The target is an archaeal tyrosine specific protein phosphatases domain-containing protein.

Target sequence: MELPLSTTVKAGNWHLDPAEVVEGSLWYGSAPGYDELVALKARLGSSLAIVDLTHNREEQESCKKLGITYDERTPSIEESYAPIPLSKLKLVAQIVDDNIQSGRKVLLHCTAGLGRSPTFAAAYLVHCGLSLSEAKERVTRDRPVWKGKDAAYAGSLEEFAKIQELTRSTF

Starting nanobody, numbered sequentially: QVQLVESGGGLVQPGGRLRLSCAASGFTSRPYLMQWYRQSPGTERELVAAIITGGSDTDYGDSVKGRFTISRDNAKTTVYLEMNSLKPEDTATYYCSARADFQGYWGRGTQVTVSS

Predicted starting complex, target first:
């Protein structure tokens, strides 16, 4: 049983944030502030790239000041709980892949790191050839709070995975 | 010293409204990400809402979307949670959370009880 916290303590129930889903190449999580961007750059080096699903201007300016790659092609994904268009799942997967193939280390994030970013991380893994179940297992390994909690996002991933499998089968 | 102080909890009837506040102080720079979590006895703490500075981007837990609204007063480093159409299932201790340098900070919580 978790004891009530005092006025302020380090949170013991933050799972890994960011969570690594492709060894050495891809992490997903919540939105980093300026000091966190400094820390990420120190840890991951000049090859760090940000794929920001919130498209936040303050973060973009911070990345510019810090010399961190901020991929401006990333669409803004509103937390609407509606199905995510397959074209957006594909586009973000392509953006992540482009950065990784360029030798960059990618942080893919939304606001809380619980809905959008794990969904798009799973879509990337499916794009890379994992089954949906393997992708979900990988995404929840170190950050188990997602679990496909939004039925609309889960449905979008299921459709995306079917199309990826059909594409591979017809070749 | 970092402090997060919640206020605004209480007892309310189903269908009622409450507004929670969280005042943040003691941070060297204002936190970029501020959140509300809640916990009922015997359950895991769950996300209620999250907001970042400089933008209108927010996240909500599935069970509160459409009923709760998070907002922020950046000048006062205060975050609010407007809770409408309250249900007995919303009964919980509500915690404000902020993150600095990947370290999470929590307030002591404020109790919300929704009961007829």
């Amino acid at each position: 049983m978790e004891l009530p916290l005092s006025t302020t303590v380090k949170a013991g129930n933050w799972h890994l944030d960011p969570a690594e889903v492709v060894e050495g190449s891809l992490w997903y999580g919540s939105a980093p502030g300026y000091d966190e961007l400094v820390a990420l750059k120190a840890r991951l080096g000049s090859s760090l790239a940000i794929v920001d699903l919130t498209h936040n201007r303050e973060e973009q300016e911070s990345c510019k000041k810090l010399g961190i790659t901020y991929d401006e092609r990333t669409p803004s994904i509103e937390e609407s709980y509606a199905p995510i268009p397959l074209s957006k799942l594909k586009l973000v997967a392509q953006i992540v892949d482009d950065n990784i193939q360029s030798g960059r280390k990618v942080l893919l994030h939304c606001t809380a790191g619980l809905g959008r970013s794990p969904t798009f991380a799973a879509a990337y893994l499916v794009h890379c050839g994992l089954s949906l179940s393997e992708a979900k297992e990988r995404v929840t390994r170190d950050r188990p709070v997602w679990k496909g909690k939004d039925a609309a996002y889960a449905g979008s991933l299921e459709e995306f995975a079917k199309i990826q499998e059909l594409t591979r089968s017809t070749f | 010293q970092v402090q997060l102080v919640e206020s605004g909890g209480g007892l309310v009837q189903p269908g009622g409204r409450l507004r929670l506040s969280c005042a943040a102080s003691g941070f060297t720079s204002r936190p970029y990400l501020m959140q509300w979590y809640r916990q009922s006895p015997g359950t895991e703490r769950e996300l209620v809402a999250a907001i970042i500075t400089g933008g209108s981007d927010t996240d909500y837990g599935d069970s509160v979307k459409g009923r709760f609204t998070i907002s922020r007063d950046n000048a006062k480093t205060t975050v609010y949670l407007e809770m409408n159409s309250l249900k007995p299932e919303d009964t919980a201790t509500y915690y404000c959370s902020a993150r600095a340098d990947f370290q999470g900070y929590w307030g002591r919580g404020t109790q919300v009880t929704v009961s007829s």

All structures and outcomes described here come from computation, and none reflects a measurement.

## Variant 1: L33I

L33I gives a predicted loss relative to the starting design. In the binder's CDR1, Leu33 rests against target Thr111, whereas isoleucine only grazes target Ser30, Ala31 and Thr111. Branching nearer the backbone probably fits this surface less well.

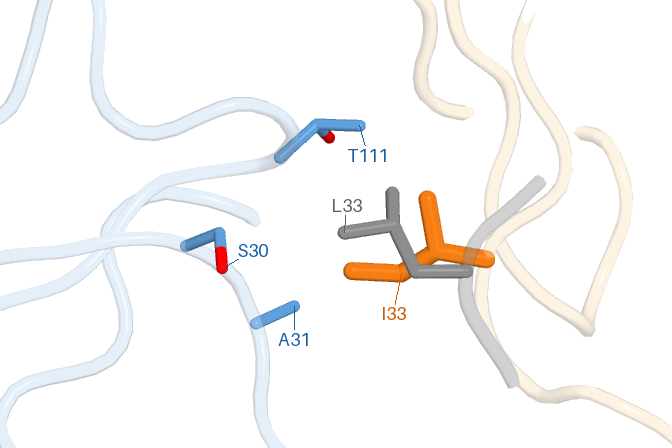
L33I beside target Ser30, Ala31 and Thr111, with the old side chain gray, the new one orange and target residues blue. Throughout, dashed lines are the polar contacts of just the one model drawn; a bond that most other predictions lack is treated as absent in the text.

## Variant 2: T53S/F102L

T53S/F102L improves predicted binding and becomes the incumbent. In CDR2, Ser53 keeps the backbone hydrogen bond to target Asn56 and exchanges packing against target Glu58 for a hydrogen bond. In CDR3, Leu102 retains contact with target Glu36 and Ala39 but lacks phenylalanine's reach to Asp17, Pro18 and Leu40. Both replacements carry forward, although their contributions cannot be separated.

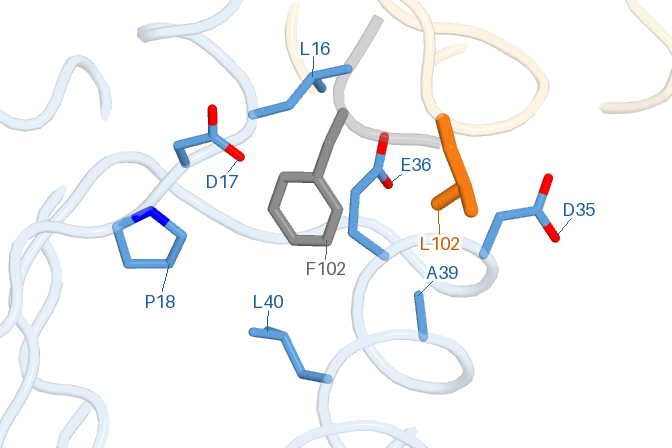
F102L among target Asp17, Pro18, Glu36, Ala39 and Leu40.

## Variant 3: R30K

R30K is predicted to be damaging. Arg30 in CDR1 forms a salt bridge with target Glu58, while lysine finds no stable partner, and binder Tyr32 loses its hydrogen bond to target Glu59. Positive charge alone appears insufficient here.

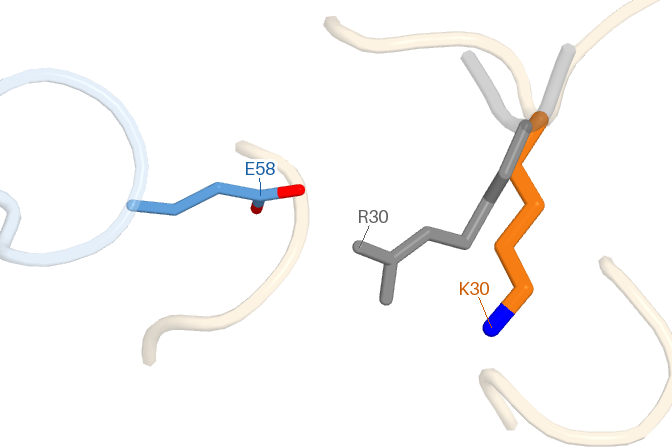
R30K near target Glu58.

## Variant 4: R99F

With R99F, predicted binding is reduced. Arg99 in CDR3 hydrogen-bonds to target Ser30 and pairs with target Glu36. Phenylalanine can do neither, and lies against target Gly12 and His15 in a shifted pose, suggesting that nonpolar bulk cannot replace these polar links.

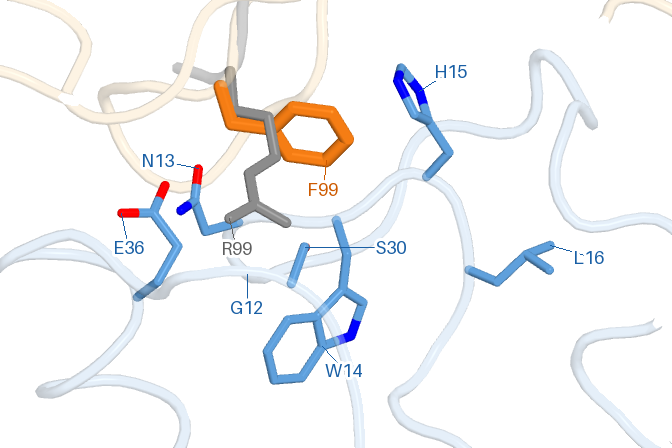
R99F with target Gly12, His15, Ser30 and Glu36.

## Variant 5: G104H

G104H leaves predicted binding essentially unchanged and is not retained. Gly104 in CDR3 only brushes target Val9 and Leu16; histidine makes a backbone hydrogen bond with target Ala11 and also bonds to Asp17. The lost salt bridges from binder Arg99 and Asp59 to target Glu36 and Lys147, respectively, may offset these additions.

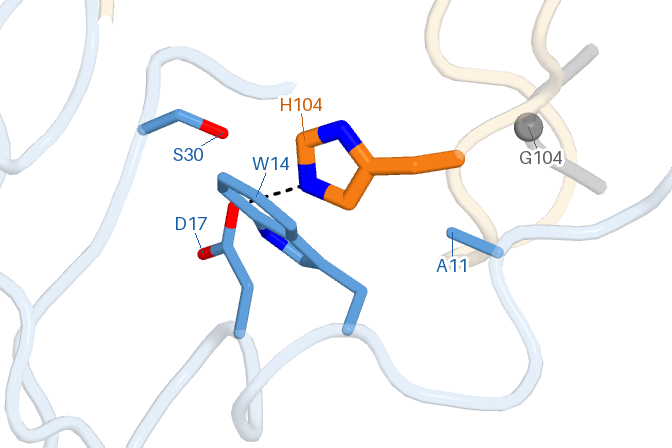
G104H near target Ala11, Trp14, Asp17 and Ser30.

## Variant 6: I52F/G104D

I52F/G104D produces a large predicted loss. In the incumbent, Ile52 of CDR2 nestles against target Thr54, Asn56 and Thr111, while binder Gly104 makes little contact. The variant cannot be placed reliably, so its contacts offer no explanation. Crowding by the ring is plausible, but the aspartate may also contribute.

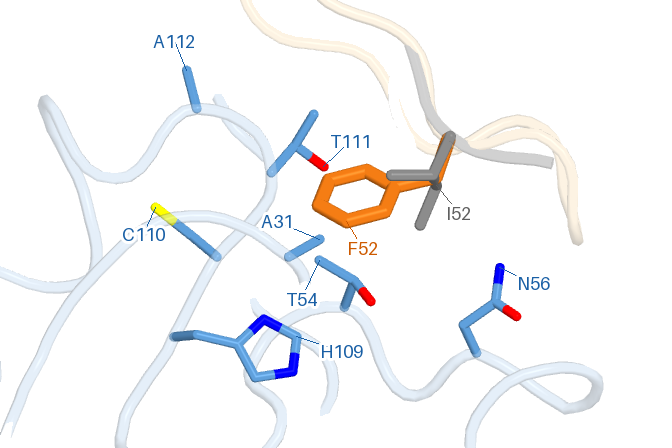
I52F laid onto the incumbent's pose, near target Thr54, Asn56 and Thr111.

## Variant 7: Y32E/D59E

Predicted binding is reduced by Y32E/D59E. Tyr32 in CDR1 covers target Ala31, Pro32 and Gly33 and hydrogen-bonds to Asn56 and Glu59; glutamate keeps only the Pro32 and Gly33 contacts. At binder position 59, in CDR2, glutamate preserves the salt bridge to target Arg116 and adds bonds to the backbone of Leu114 and Gly115, but loses Lys147. Either replacement could be responsible.

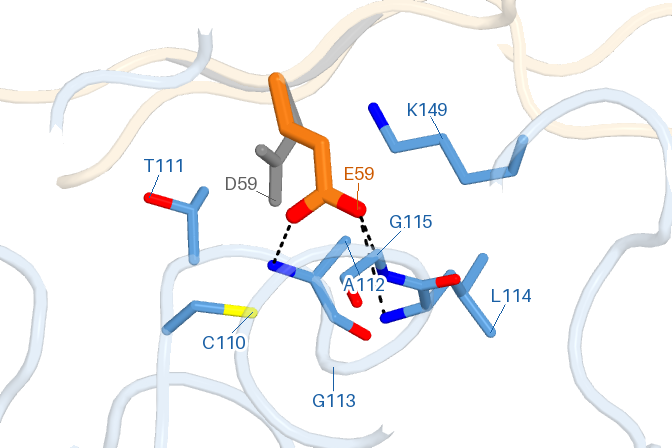
D59E beside the target loop from Cys110 to Gly115.

## Variant 8: D101A

D101A yields a predicted gain and joins the incumbent. Asp101 in CDR3 scarcely meets target Asp35, whereas alanine settles against it, and binder Ser29 gains a hydrogen bond to the same residue. Removing a carboxylate probably relieves repulsion from this acidic helix.

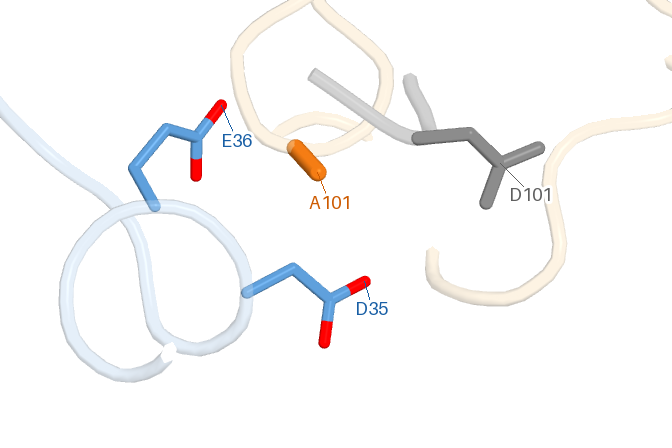
D101A beside target Asp35 and Glu36.

## Variant 9: R30T/I51T

R30T/I51T is predicted to be tolerated, without displacing the incumbent. Binder Thr30 forfeits the salt bridge to target Glu58, and CDR2 position 51 remains in marginal contact with target Thr111. New contacts from framework Asp62 to target Tyr81, Gly148 and Lys149 may compensate.

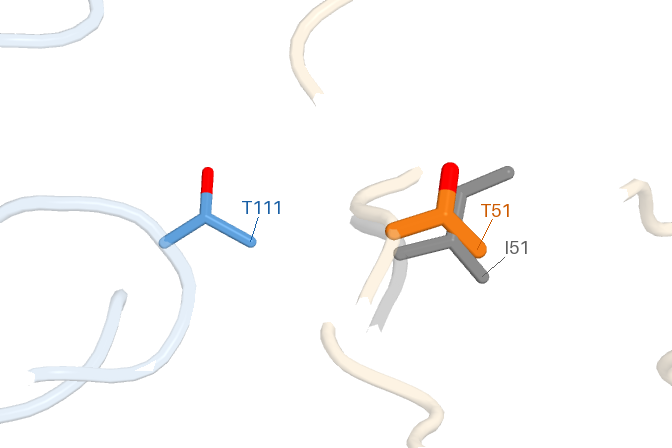
I51T near target Thr111.

## Variant 10: A50V

A50V is predicted to be severely damaging. Both side chains at this CDR2 position touch target Ala112, but with valine the pose moves and binder Tyr32 loses target Asn56. The site appears too tight for the extra methyl groups.

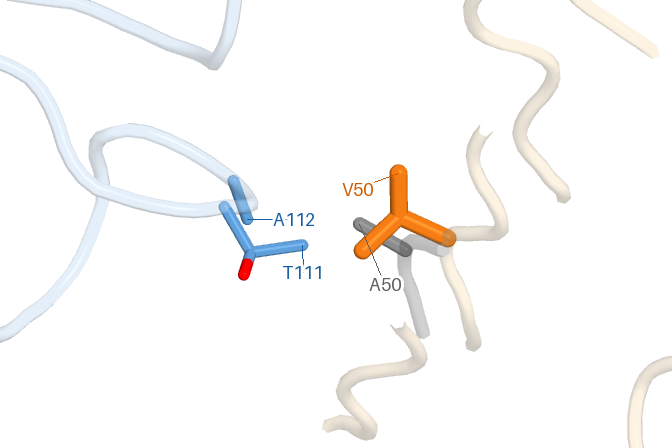
A50V against target Thr111 and Ala112.

## Variant 11: R30L

R30L brings a predicted loss. Leucine cannot reproduce the salt bridge to target Glu58 and makes no lasting contact. Together with R30K, this suggests that the bridge is useful, although R30T/I51T indicates that its absence can be absorbed.

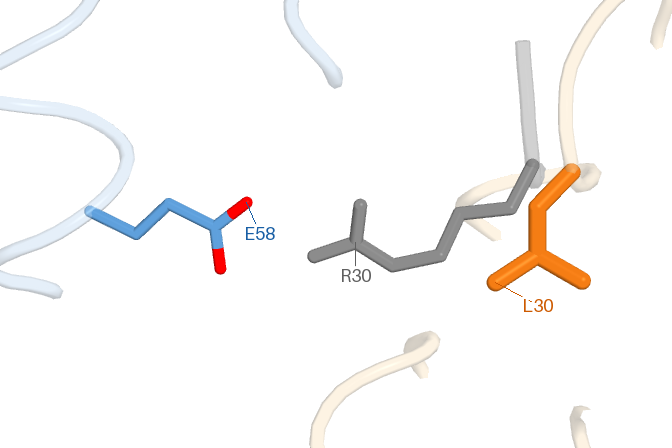
R30L near target Glu58.

## Variant 12: Y32H/G104S

Y32H/G104S reduces predicted binding. Binder His32 still covers target Ala31 to Gly33 but, being shorter, appears unable to reach Asn56 and Glu59. In the present incumbent, the Gly104 backbone bonds to target Ala11 and Asn13, and serine loses both links. Each replacement thus removes hydrogen bonds, and neither can be singled out.

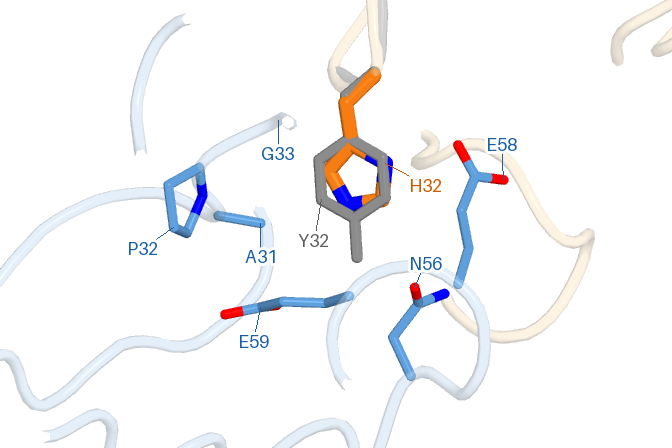
Y32H with target Ala31, Pro32, Gly33, Asn56, Glu58 and Glu59.

## Variant 13: R99K/G104D

A predicted loss follows R99K/G104D. Binder Lys99 pairs with target Asp17 instead of Glu36 and lacks arginine's hydrogen bonds to Leu16, Ser30 and Ala31. Binder Asp104 trades backbone bonds with target Ala11 and Asn13 for one with Thr8. Both CDR3 attachments are altered, so the cost may be shared.

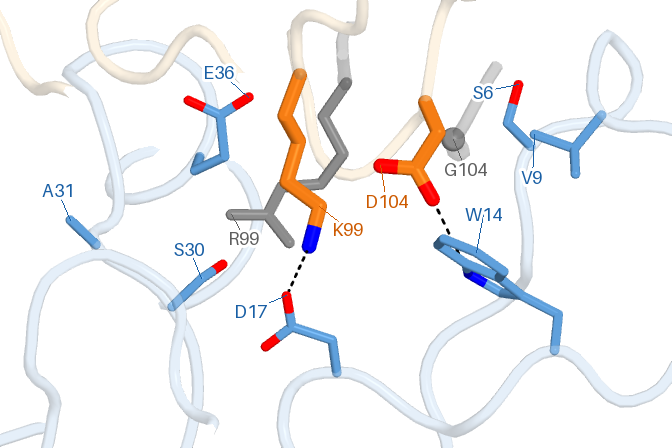
R99K/G104D near target Val9, Asp17, Ser30, Ala31 and Glu36.

## Variant 14: G55S/L102F

Predicted binding is about the same with G55S/L102F, and the incumbent stands. Ser55 in CDR2 hydrogen-bonds to target Asn56, which glycine only skims. The restored binder Phe102 reaches target Leu3 and Pro18 but leaves Arg43. The pose shifts and binder Ser29 loses its bond to target Asp35, so gains and losses may cancel.

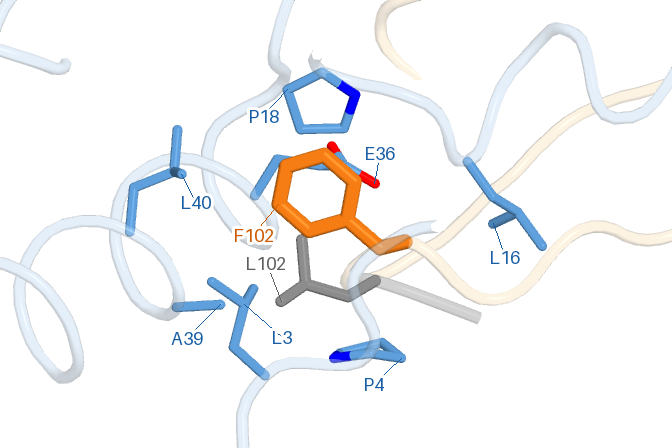
L102F among target Leu3, Pro18, Glu36, Ala39 and Leu40.

## Variant 15: S53G/D57R

S53G/D57R sharply reduces predicted binding. Binder Gly53 loses serine's bonds to target Asn56 and Glu58. Also in CDR2, Asp57 bonds to target Thr111 and pairs with Arg116, whereas arginine meets target Thr54 and Asn56 in a displaced pose. Charge reversal near target Arg116 is probably unfavorable, although its effect is not isolated.

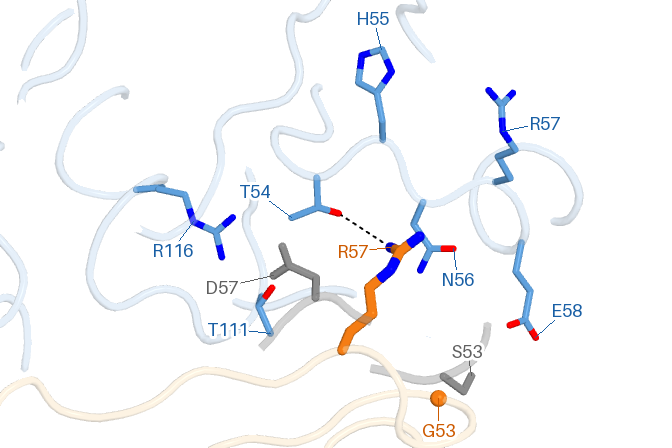
S53G/D57R with target Thr54, Asn56, Glu58, Thr111 and Arg116.

## Variant 16: R99N

R99N is predicted to be damaging. Binder Asn99 still touches target Leu16 but loses the Glu36 salt bridge and the hydrogen bonds to Ser30 and the Leu16 and Ala31 backbones. As with phenylalanine and lysine, the likely deficit is arginine's guanidinium group, which can engage several partners at once.

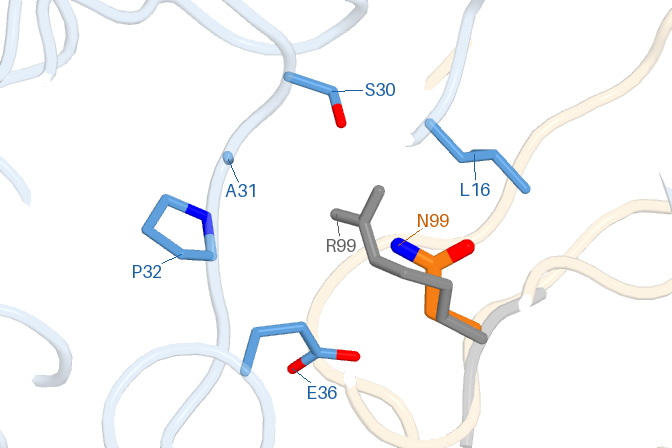
R99N near target Leu16, Ser30, Ala31 and Glu36.

## The resulting design

The best design carries T53S/D101A/F102L, with a confidently modelled interface and a large predicted gain over the start.

Final sequence: QVQLVESGGGLVQPGGRLRLSCAASGFTSRPYLMQWYRQSPGTERELVAAIISGGSDTDYGDSVKGRFTISRDNAKTTVYLEMNSLKPEDTATYYCSARAALQGYWGRGTQVTVSS

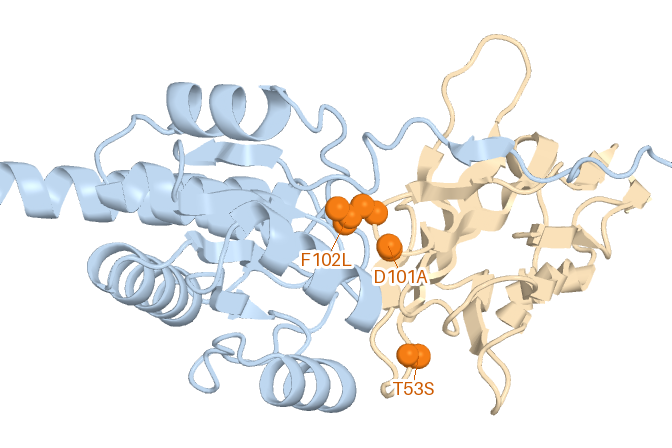
The final complex, with the target pale blue, the binder pale orange and side chains differing from the start as orange spheres.

The predictions favor a binder that engages this target through all three CDRs. In CDR1, they prefer Tyr32, with its ring over target Ala31 to Gly33 and hydrogen bonds to Asn56 and Glu59, Leu33 against target Thr111 and, less strictly, Arg30 opposite target Glu58. In CDR2, they favor a small Ala50 against target Ala112. Evidence from paired replacements also supports keeping aliphatic Ile52, hydrogen-bonding Ser53, and Asp57 and Asp59 facing target Arg116.

In CDR3, the predictions favor Arg99 between target Ser30 and Glu36, and a small, uncharged Ala101 beside target Asp35. Binder position 102 appears to accept leucine or phenylalanine, and position 104 glycine or histidine. They disfavor added bulk at binder position 50, an acid at 101, and replacements that strip the polar contacts of Tyr32 or Arg99; conserving charge or size alone does not reliably preserve predicted binding.